# Recognizing dihydrofolate reductase with a minibinder

A phenylalanine on a helix of dihydrofolate reductase from Micrococcaceae offers its aromatic ring to an approaching protein. Nonpolar and charged neighbors complete the site, which here faces an 89-residue minibinder. All structures and binding effects below, however plausible, are computed rather than measured.

Target sequence: MHHHFSEDFLPHESARQIGMIWAHSAERVIGVDGDIPWRLPEDLAFFKHVTEGHPVIMGRKTWESIPAAFRPFSDRTNIVLTTQAETRNQVSAAGGHAVDSIAEALDIAYNSEGSEQVWIVGGGAIYEALEPMANLAVVTTVDTQVEGDTLAPELGVGWEHVTSSPAGEGWIESEKQQLRYRVDVYQRKG

Starting binder: GLTEDELREYVAEKINDFVDKYYDKFAKRGLGGLGNYYYVEAEDLPDGYNEKIVKIAIAASEELIEFFSDNEEIVKELKELIEELKKLL

Modelled complex:
């Protein structure tokens, strides 16, 4: 696993956390025509490191973007929020949990292994719907210019910056790509 | 032969090279990063995964033939990729 983050990088809380995690371009683009517009294995490895062992909540399009051989994500309770019956059947047959309400999604998540953290993993509509309940945001910024149709959520004045990698300003150089990136962590204010 | 990590990286690179050649068509289906899964998410496969990772890549390539059945060039090249992957078994 090629990431440079200590296990102390993220905040430790005694209460359950609901976190959002995403990556976006310098212009805050997270998607172009239903795809992620960069290839950054270090970010996928970081995503796995953060979410592994904990329940994840996603929408239909995010579920469908995961290749069939790799969904549900291993060692994570996969919860897919969707009203489409065909998608619900596919999710259940694969070993995920399909639900059509936020209340049910959270109920499953809170009764899952690793429920001290619940991770919202996209897409845009799911971030928007669950943001009022989230208290942690883990944001990768990829230093690239992309025109795209889907933007990352905006974190308002109720959020404060907690930590980053690298500390302060600057970038991590990708070992496998000619891309730079950084991770910023935000918490909801008190 | 290759270590498990080297085989996983080799398969990931082969998939990514193919994806790059037809990027517009793969990206429209959310598969622009497909090869990274063979490197990152396949890490936790059970013992003996070298053969299993190759078989999974073959099966996924066969499914892609169905997705792109109206493009004879992509289908031909997917069949060539499948034959190349079979040499690893």
């Amino acid at each position: 696993m090629h990431h440079h983050f200590s296990e102390d990088f993220l905040p430790h809380e005694s209460a359950r956390q609901i976190g959002m995690i995403w990556a976006h371009s310098a212009e805050r683009v997270i998607g172009v025509d239903g795809d992620i517009p960069w290839r950054l294995p270090e970010d996928l490895a970081f995503f796995k490191h953060v979410t592994e062992g904990h329940p994840v909540i996603m929408g239909r399009k995010t579920w469908e973007s995961i290749p069939a051989a790799f969904r549900p994500f291993s060692d994570r309770t996969n919860i897919v929020l969707t009203t489409q019956a065909e998608t619900r059947n596919q999710v259940s047959a694969a070993g995920g949990h399909a639900v059509d309400s936020i209340a049910e999604a959270l109920d499953i998540a809170y009764n899952s292994e690793g429920s001290e953290q619940v991770w919202i993993v996209g897409g845009g509509a799911i971030y928007e719907a669950l943001e009022p309940m989230a208290n942690l945001a883990v944001v990768t910024t990829v230093d690239t210019q992309v025109e795209g149709d889907t933007l990352a959520p905006e974190l308002g004045v109720g959020w404060e910056h907690v930590t980053s990698s690298p500390a302060g300003e600057g970038w991590i150089e990708s070992e496998k790509q000619q891309l730079r990136y950084r991770v910023d962590v935000y918490q909801r204010k008190g | 032969g290759l270590t498990e990590d080297e085989l996983r990286e080799y398969v990931a690179e082969k998939i990514n090279d193919f994806v790059d050649k037809y990027y517009d068509k793969f990206a429209k289906r959310g598969l622009g990063g497909l090869g990274n899964y063979y490197y990152v998410e396949a890490e936790d496969l059970p013992d003996g995964y070298n053969e299993k990772i190759v078989k999974i890549a073959i099966a996924a390539s066969e499914e892609l033939i169905e997705f792109f059945s109206d493009n004879e060039e992509i289908v031909k090249e997917l069949k060539e990729l499948i034959e190349e992957l079979k040499k690893l078994l």

At the start, the binder's second helix sets Tyr37, Tyr38, Glu41 and Ala42 against that ring, target Phe70. From the first helix, Glu9 and Asp20 form salt bridges with target Lys176 and Arg39, respectively. Each round mutates the best design so far, called the reference.

## Round 1: N16M, K28H, A42L

With N16M, K28H and A42L, the binder is predicted to bind more weakly. In the reference, Asn16 lies against target Arg39, Lys28 grazes target Asp33, and Ala42 meets target Phe70. Leucine may crowd the ring, but the variant cannot be placed reliably, and no mutation can be singled out.

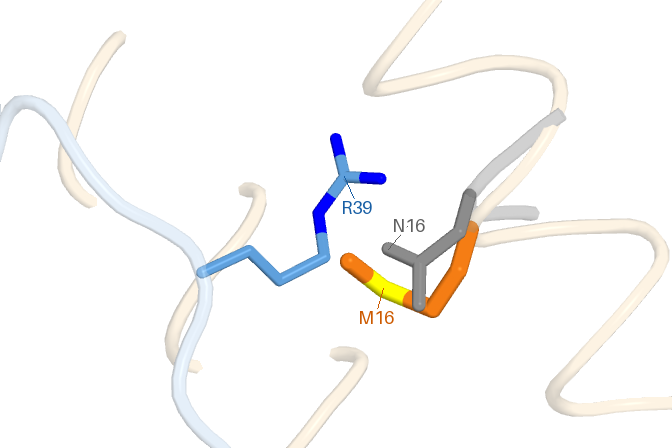
N16M is overlaid on the reference pose near target Arg39, with the old side chain gray, the new orange and target residues blue. Here and below, any dashes link polar atoms that lie close in one sampled model; the description keeps to bonds found in a majority of the models.

## Round 2: N16F, N36A, Y37F

The combination N16F, N36A and Y37F underperforms in silico. Binder Asn16 and Asn36 originally touch target Arg39, while Tyr37 rests among target Leu44, Ile66, Pro67 and Phe70. Each mutation removes a polar group, though without a dependable pose the cause stays open.

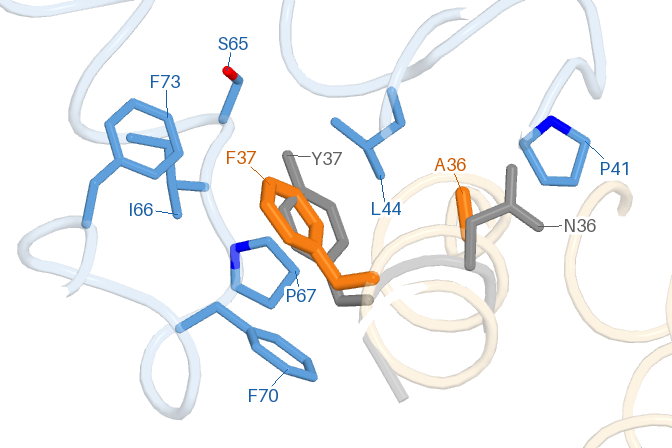
Y37F and N36A appear with target residues including Pro41, Leu44, Pro67 and Phe70.

## Round 3: E9I, N16Q, N36I

After E9I, N16Q and N36I, predicted affinity falls. Isoleucine cannot reproduce binder Glu9's salt bridge to target Lys176, and both asparagines beside target Arg39 change with it. The new arrangement is uncertain, so these effects cannot be separated. The starting design remains the reference.

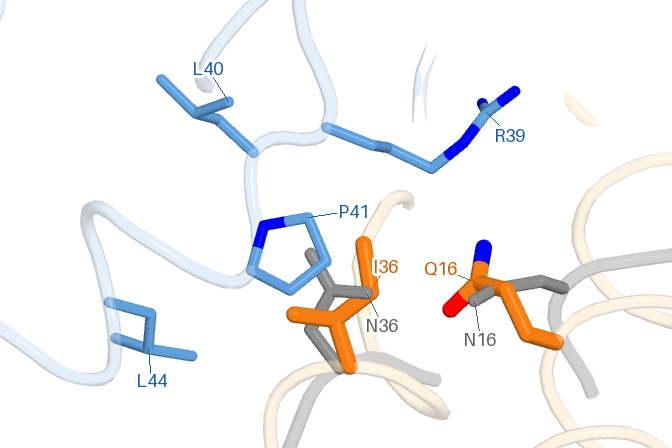
N36I and N16Q are shown with target Arg39, Leu40, Pro41 and Leu44.

## Round 4: Y10K, G32R, G33K

A binder carrying Y10K, G32R and G33K is predicted to bind far more tightly and becomes the reference. Previously, Gly32 in the second helix makes backbone hydrogen bonds to target Asp35 and Arg39, while Gly33 scarcely reaches Asp35. Now both backbones bond to that loop aspartate, and Arg32 adds a salt bridge to it. Binder Lys33 lies along target Ile36 and Ser65, hydrogen-bonding to the serine.

The pose also shifts. Binder Tyr23, Leu34 and Tyr37 gain contact with target Arg39, Phe70 and Phe73, respectively, while binder Glu9, Asn16 and Ala27 lose their partners. Charge complementarity at the loop is a plausible explanation, since position 10 has no persistent target contact before or after, but no mutation is tested alone.

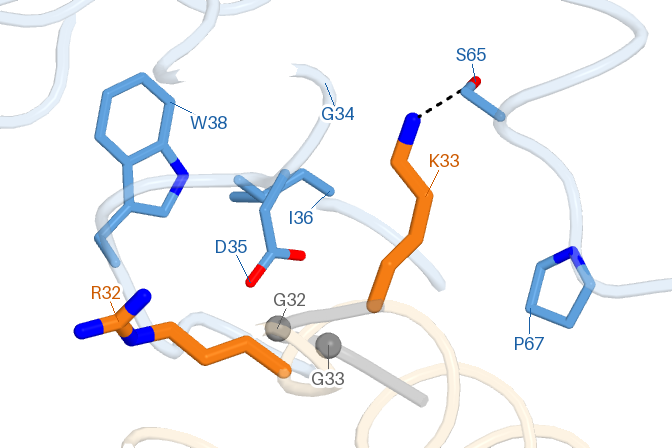
G33K and G32R appear with target residues including Asp35, Ile36 and Ser65.

## Round 5: E41F

E41F makes the design much less likely to bind, by the model. In the shifted pose, binder Glu41 pairs with target Lys48 and leans on target Phe70. The new phenylalanine holds on to neither, so a salt bridge is apparently surrendered with no aromatic packing in return.

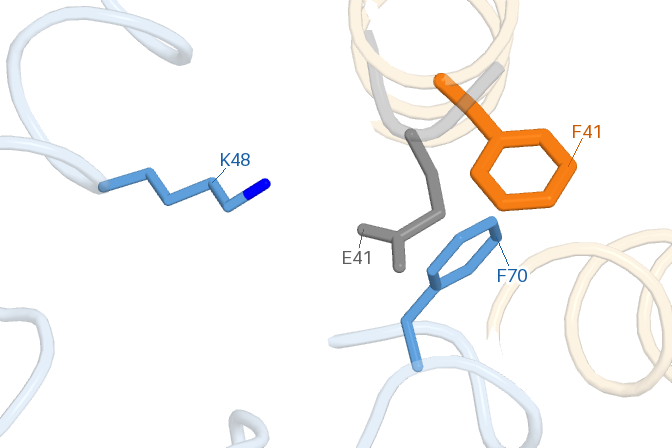
E41F is shown with target Lys48 and Phe70.

## Round 6: V19S, N36S, Y39E

Together, V19S, N36S and Y39E are expected to hurt greatly. Binder Val19 only brushes target Arg39, but Asn36 touches target Leu44, and Tyr39 contacts target Pro41 and hydrogen-bonds to target Lys176. Smaller, polar replacements may give up packing surface, although no trustworthy pose confirms this.

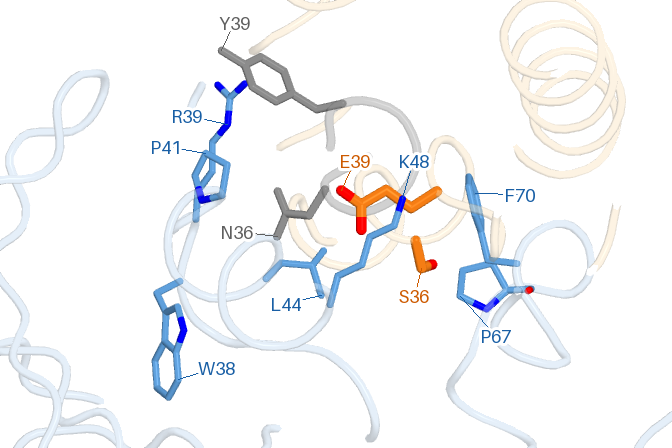
Y39E and N36S are overlaid on the reference pose, with target residues including Arg39, Pro41 and Leu44.

## Round 7: N36L

With N36L alone, predicted affinity falls sharply. Binder Asn36 sits against target Leu44, a seemingly suitable partner for another leucine, yet the variant finds no well-defined placement. Hydrophobicity by itself appears insufficient here.

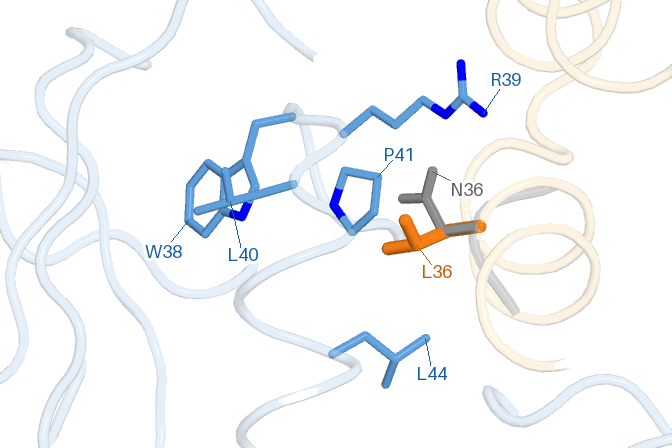
N36L appears with target Trp38, Arg39, Leu40, Pro41 and Leu44.

## Round 8: N36I

N36I outperforms the reference in silico and is carried forward. Binder Ile36 retains the contact with target Leu44 and adds one with target Arg39, whose long side chain offers nonpolar surface below its charge. Isoleucine branches closer to the backbone than leucine, so shape probably distinguishes these isomers. The same mutation belongs to the losing set of round 3, but there it has companions and a different parent.

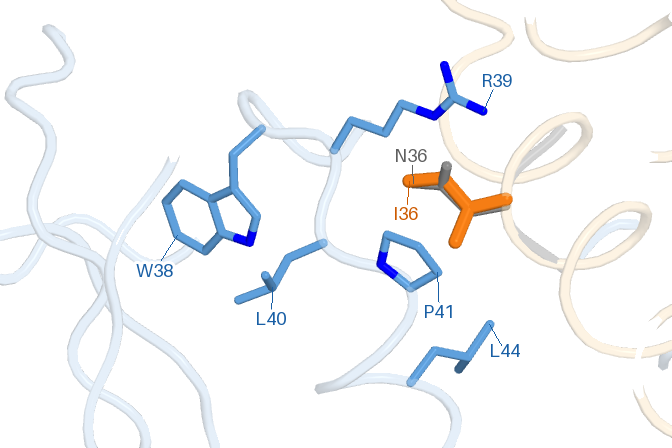
N36I appears with target Trp38, Arg39, Leu40, Pro41 and Leu44.

## Round 9: D47E

The D47E variant is predicted to bind far more weakly. Asp47, on the binder's second helix, hydrogen-bonds to target His2. Glutamate keeps the charge but adds a methylene, which may spoil the bond's geometry; the variant's pose is unresolved.

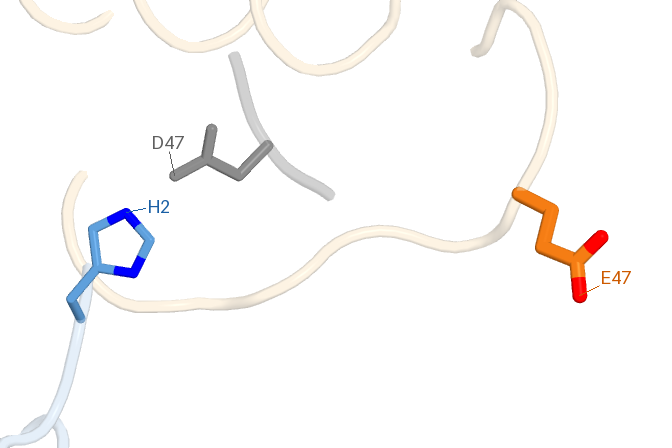
D47E is overlaid on the reference pose beside target His2.

## Round 10: F67K

F67K underperforms severely in silico. Phe67, on the binder's third helix, has no lasting target contact, and the variant has no reliable pose, so contacts do not explain the loss. A charge here might disturb the binder's own packing.

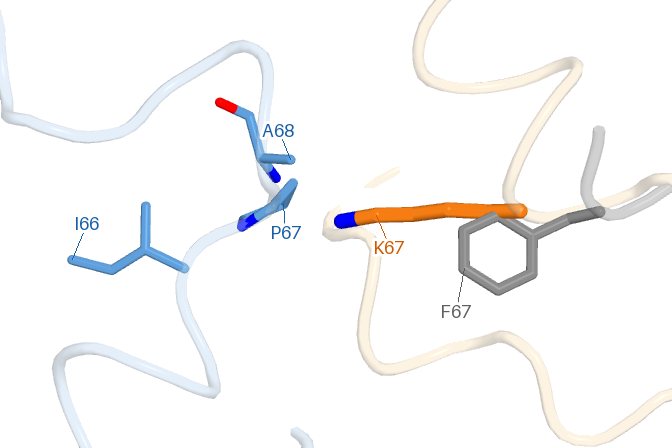
F67K is overlaid on the reference pose with target Ile66, Pro67 and Ala68.

## Round 11: D17E, D47E, A60G

Combining D17E, D47E and A60G leaves the design far less likely to bind, by the model. Binder Asp17 has no regular target partner, Asp47 bonds to target His2, and Ala60 touches target Phe70. Glycine removes a methyl group and can loosen a helix. However, the variant's placement is uncertain, and D47E is already costly alone.

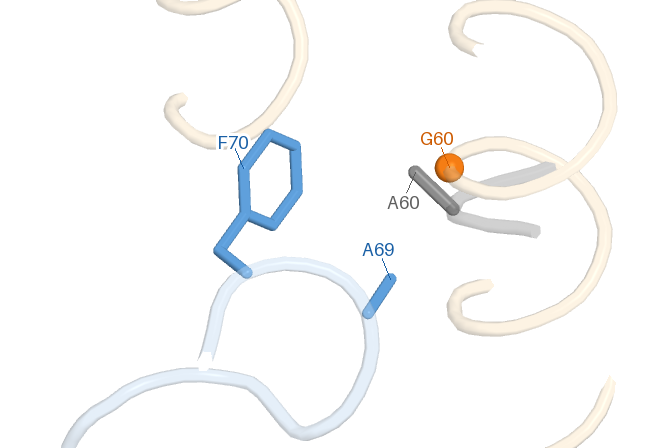
A60G is overlaid on the reference pose with target Ala69 and Phe70.

## Round 12: L34N

L34N brings a steep fall in predicted affinity. Binder Leu34 rests on the nonpolar ring of target Pro67. A polar amide probably suits that surface poorly, though no clear pose emerges to show it.

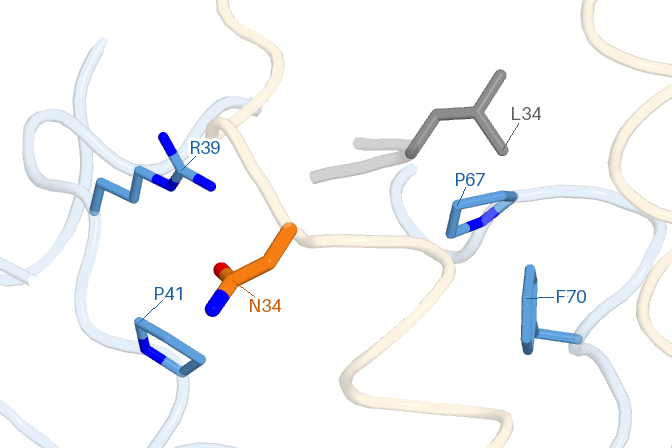
L34N is overlaid on the reference pose with target Arg39, Pro41, Pro67 and Phe70.

## Round 13: V40K

V40K is expected to hurt badly. Binder Val40 nestles against Pro41, Leu44 and Ala45 on a target helix. The variant cannot be positioned with confidence, perhaps because a long, charged side chain is costly to bury in this nonpolar patch.

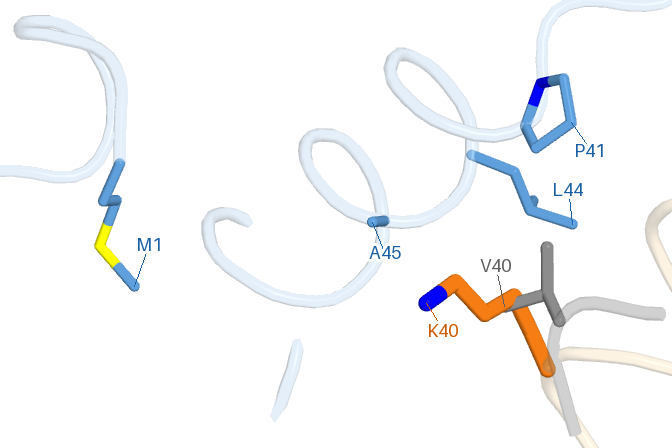
V40K is shown with target Met1, Pro41, Leu44 and Ala45.

## Round 14: E63A

With E63A, the design is predicted to bind much more weakly. From the binder's third helix, Glu63 lies against target Pro67 and Ala68 and hydrogen-bonds to the backbone of target Ala68 and Ala69. These alanines begin a helix, where exposed amide groups suit a carboxylate. Binder Ala63 loses the contacts, and the backbone bonds from binder Arg32 and Lys33 to target Asp35 also disappear. A regained hydrogen bond from binder Tyr39 to target Lys176 seems insufficient compensation.

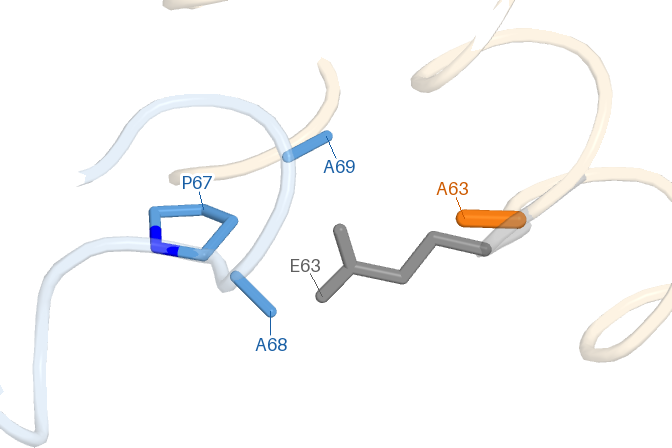
E63A appears with target Pro67, Ala68 and Ala69.

## Round 15: D20N

D20N leaves predicted affinity essentially unchanged, and the reference keeps Asp20. On the binder's first helix, a salt bridge to target Arg39 becomes a hydrogen bond. A neutral polar partner appears adequate for this arginine.

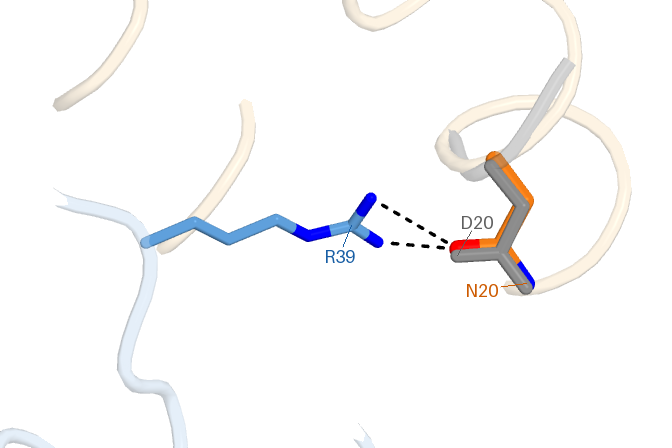
D20N is shown with target Arg39.

## Round 16: N16L, D24E, D47E

The set N16L, D24E and D47E underperforms by a wide margin in silico. Binder positions 16 and 24 have no consistent target contact in either form. Glu47 loses the bond to target His2 and merely skims target Met1, while binder Lys52 loses its salt bridge to target Asp75. New contacts, such as binder Tyr38 against target Phe70, accompany these losses. D47E is the likeliest cause, given round 9.

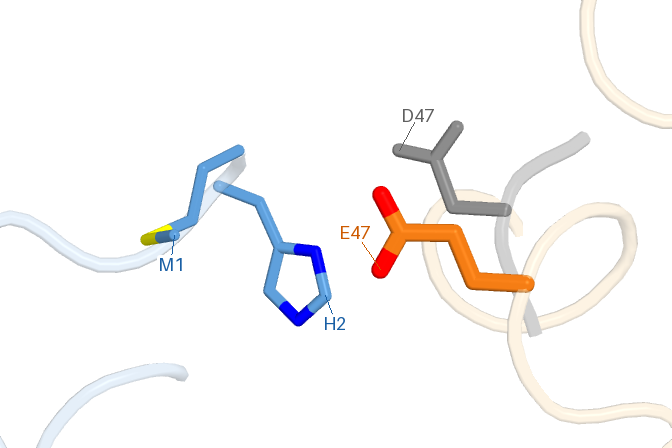
D47E appears with target Met1 and His2.

## Round 17: D20Q, I36Y, Y37F

Under D20Q, I36Y and Y37F, predicted affinity falls heavily. In the reference, Asp20 pairs with target Arg39, Ile36 meets target Arg39 and Leu44, and Tyr37 touches target Leu44, Pro67, Phe70 and Phe73. Tyrosine may be too bulky at binder position 36, or the hydroxyl at 37 may matter. With no settled pose, the cause remains uncertain.

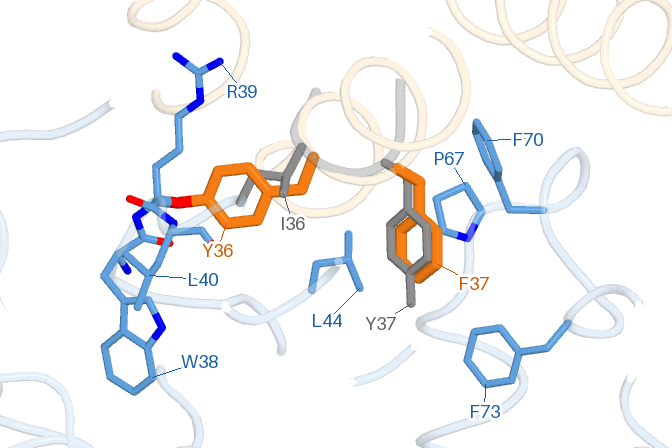
I36Y and Y37F are shown with target residues including Arg39, Leu44, Phe70 and Phe73.

## The design with Y10K, G32R, G33K and N36I

The best design overall comes from round 8 and is predicted to bind far more tightly than the start.

Final binder: GLTEDELREKVAEKINDFVDKYYDKFAKRGLRKLGIYYYVEAEDLPDGYNEKIVKIAIAASEELIEFFSDNEEIVKELKELIEELKKLL

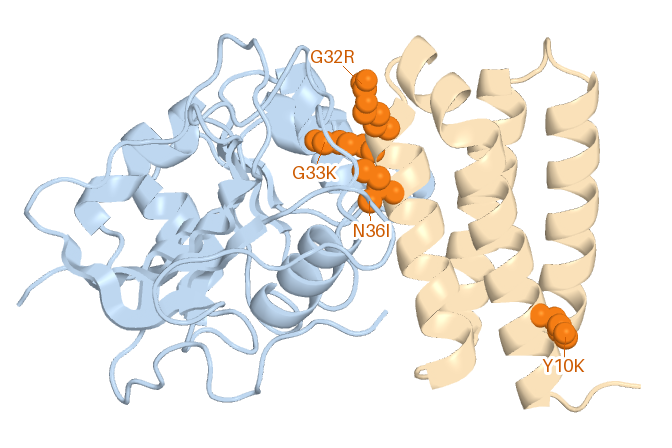
The final complex shows the target in pale blue, the binder in pale orange and side chains that differ from the start as orange spheres.

## What this target wants

The predictions favor a nonpolar center on the binder's second helix: Leu34 on target Pro67, β-branched Ile36 and compact Val40 against target Leu44, and aromatic Tyr37 beside target Phe70 and Phe73. Tyr37 is never mutated alone, so the need for its hydroxyl is unsettled.

Around this center, they favor well-placed polar groups. Basic Arg32 and Lys33, introduced together with Lys10, engage the loop bearing target Asp35. Binder Glu41 pairs with target Lys48, the short Asp47 reaches target His2, and Glu63 caps the target helix at Ala68 and Ala69. At binder position 20, aspartate and asparagine serve about equally.

The predictions argue against asparagine at binder position 34, leucine at 36, lysine at 40 or 67, a longer acid at 47, and nonpolar replacements like those tried at 41 and 63. At this site, side-chain length and branching can be as decisive for modelled binding as charge.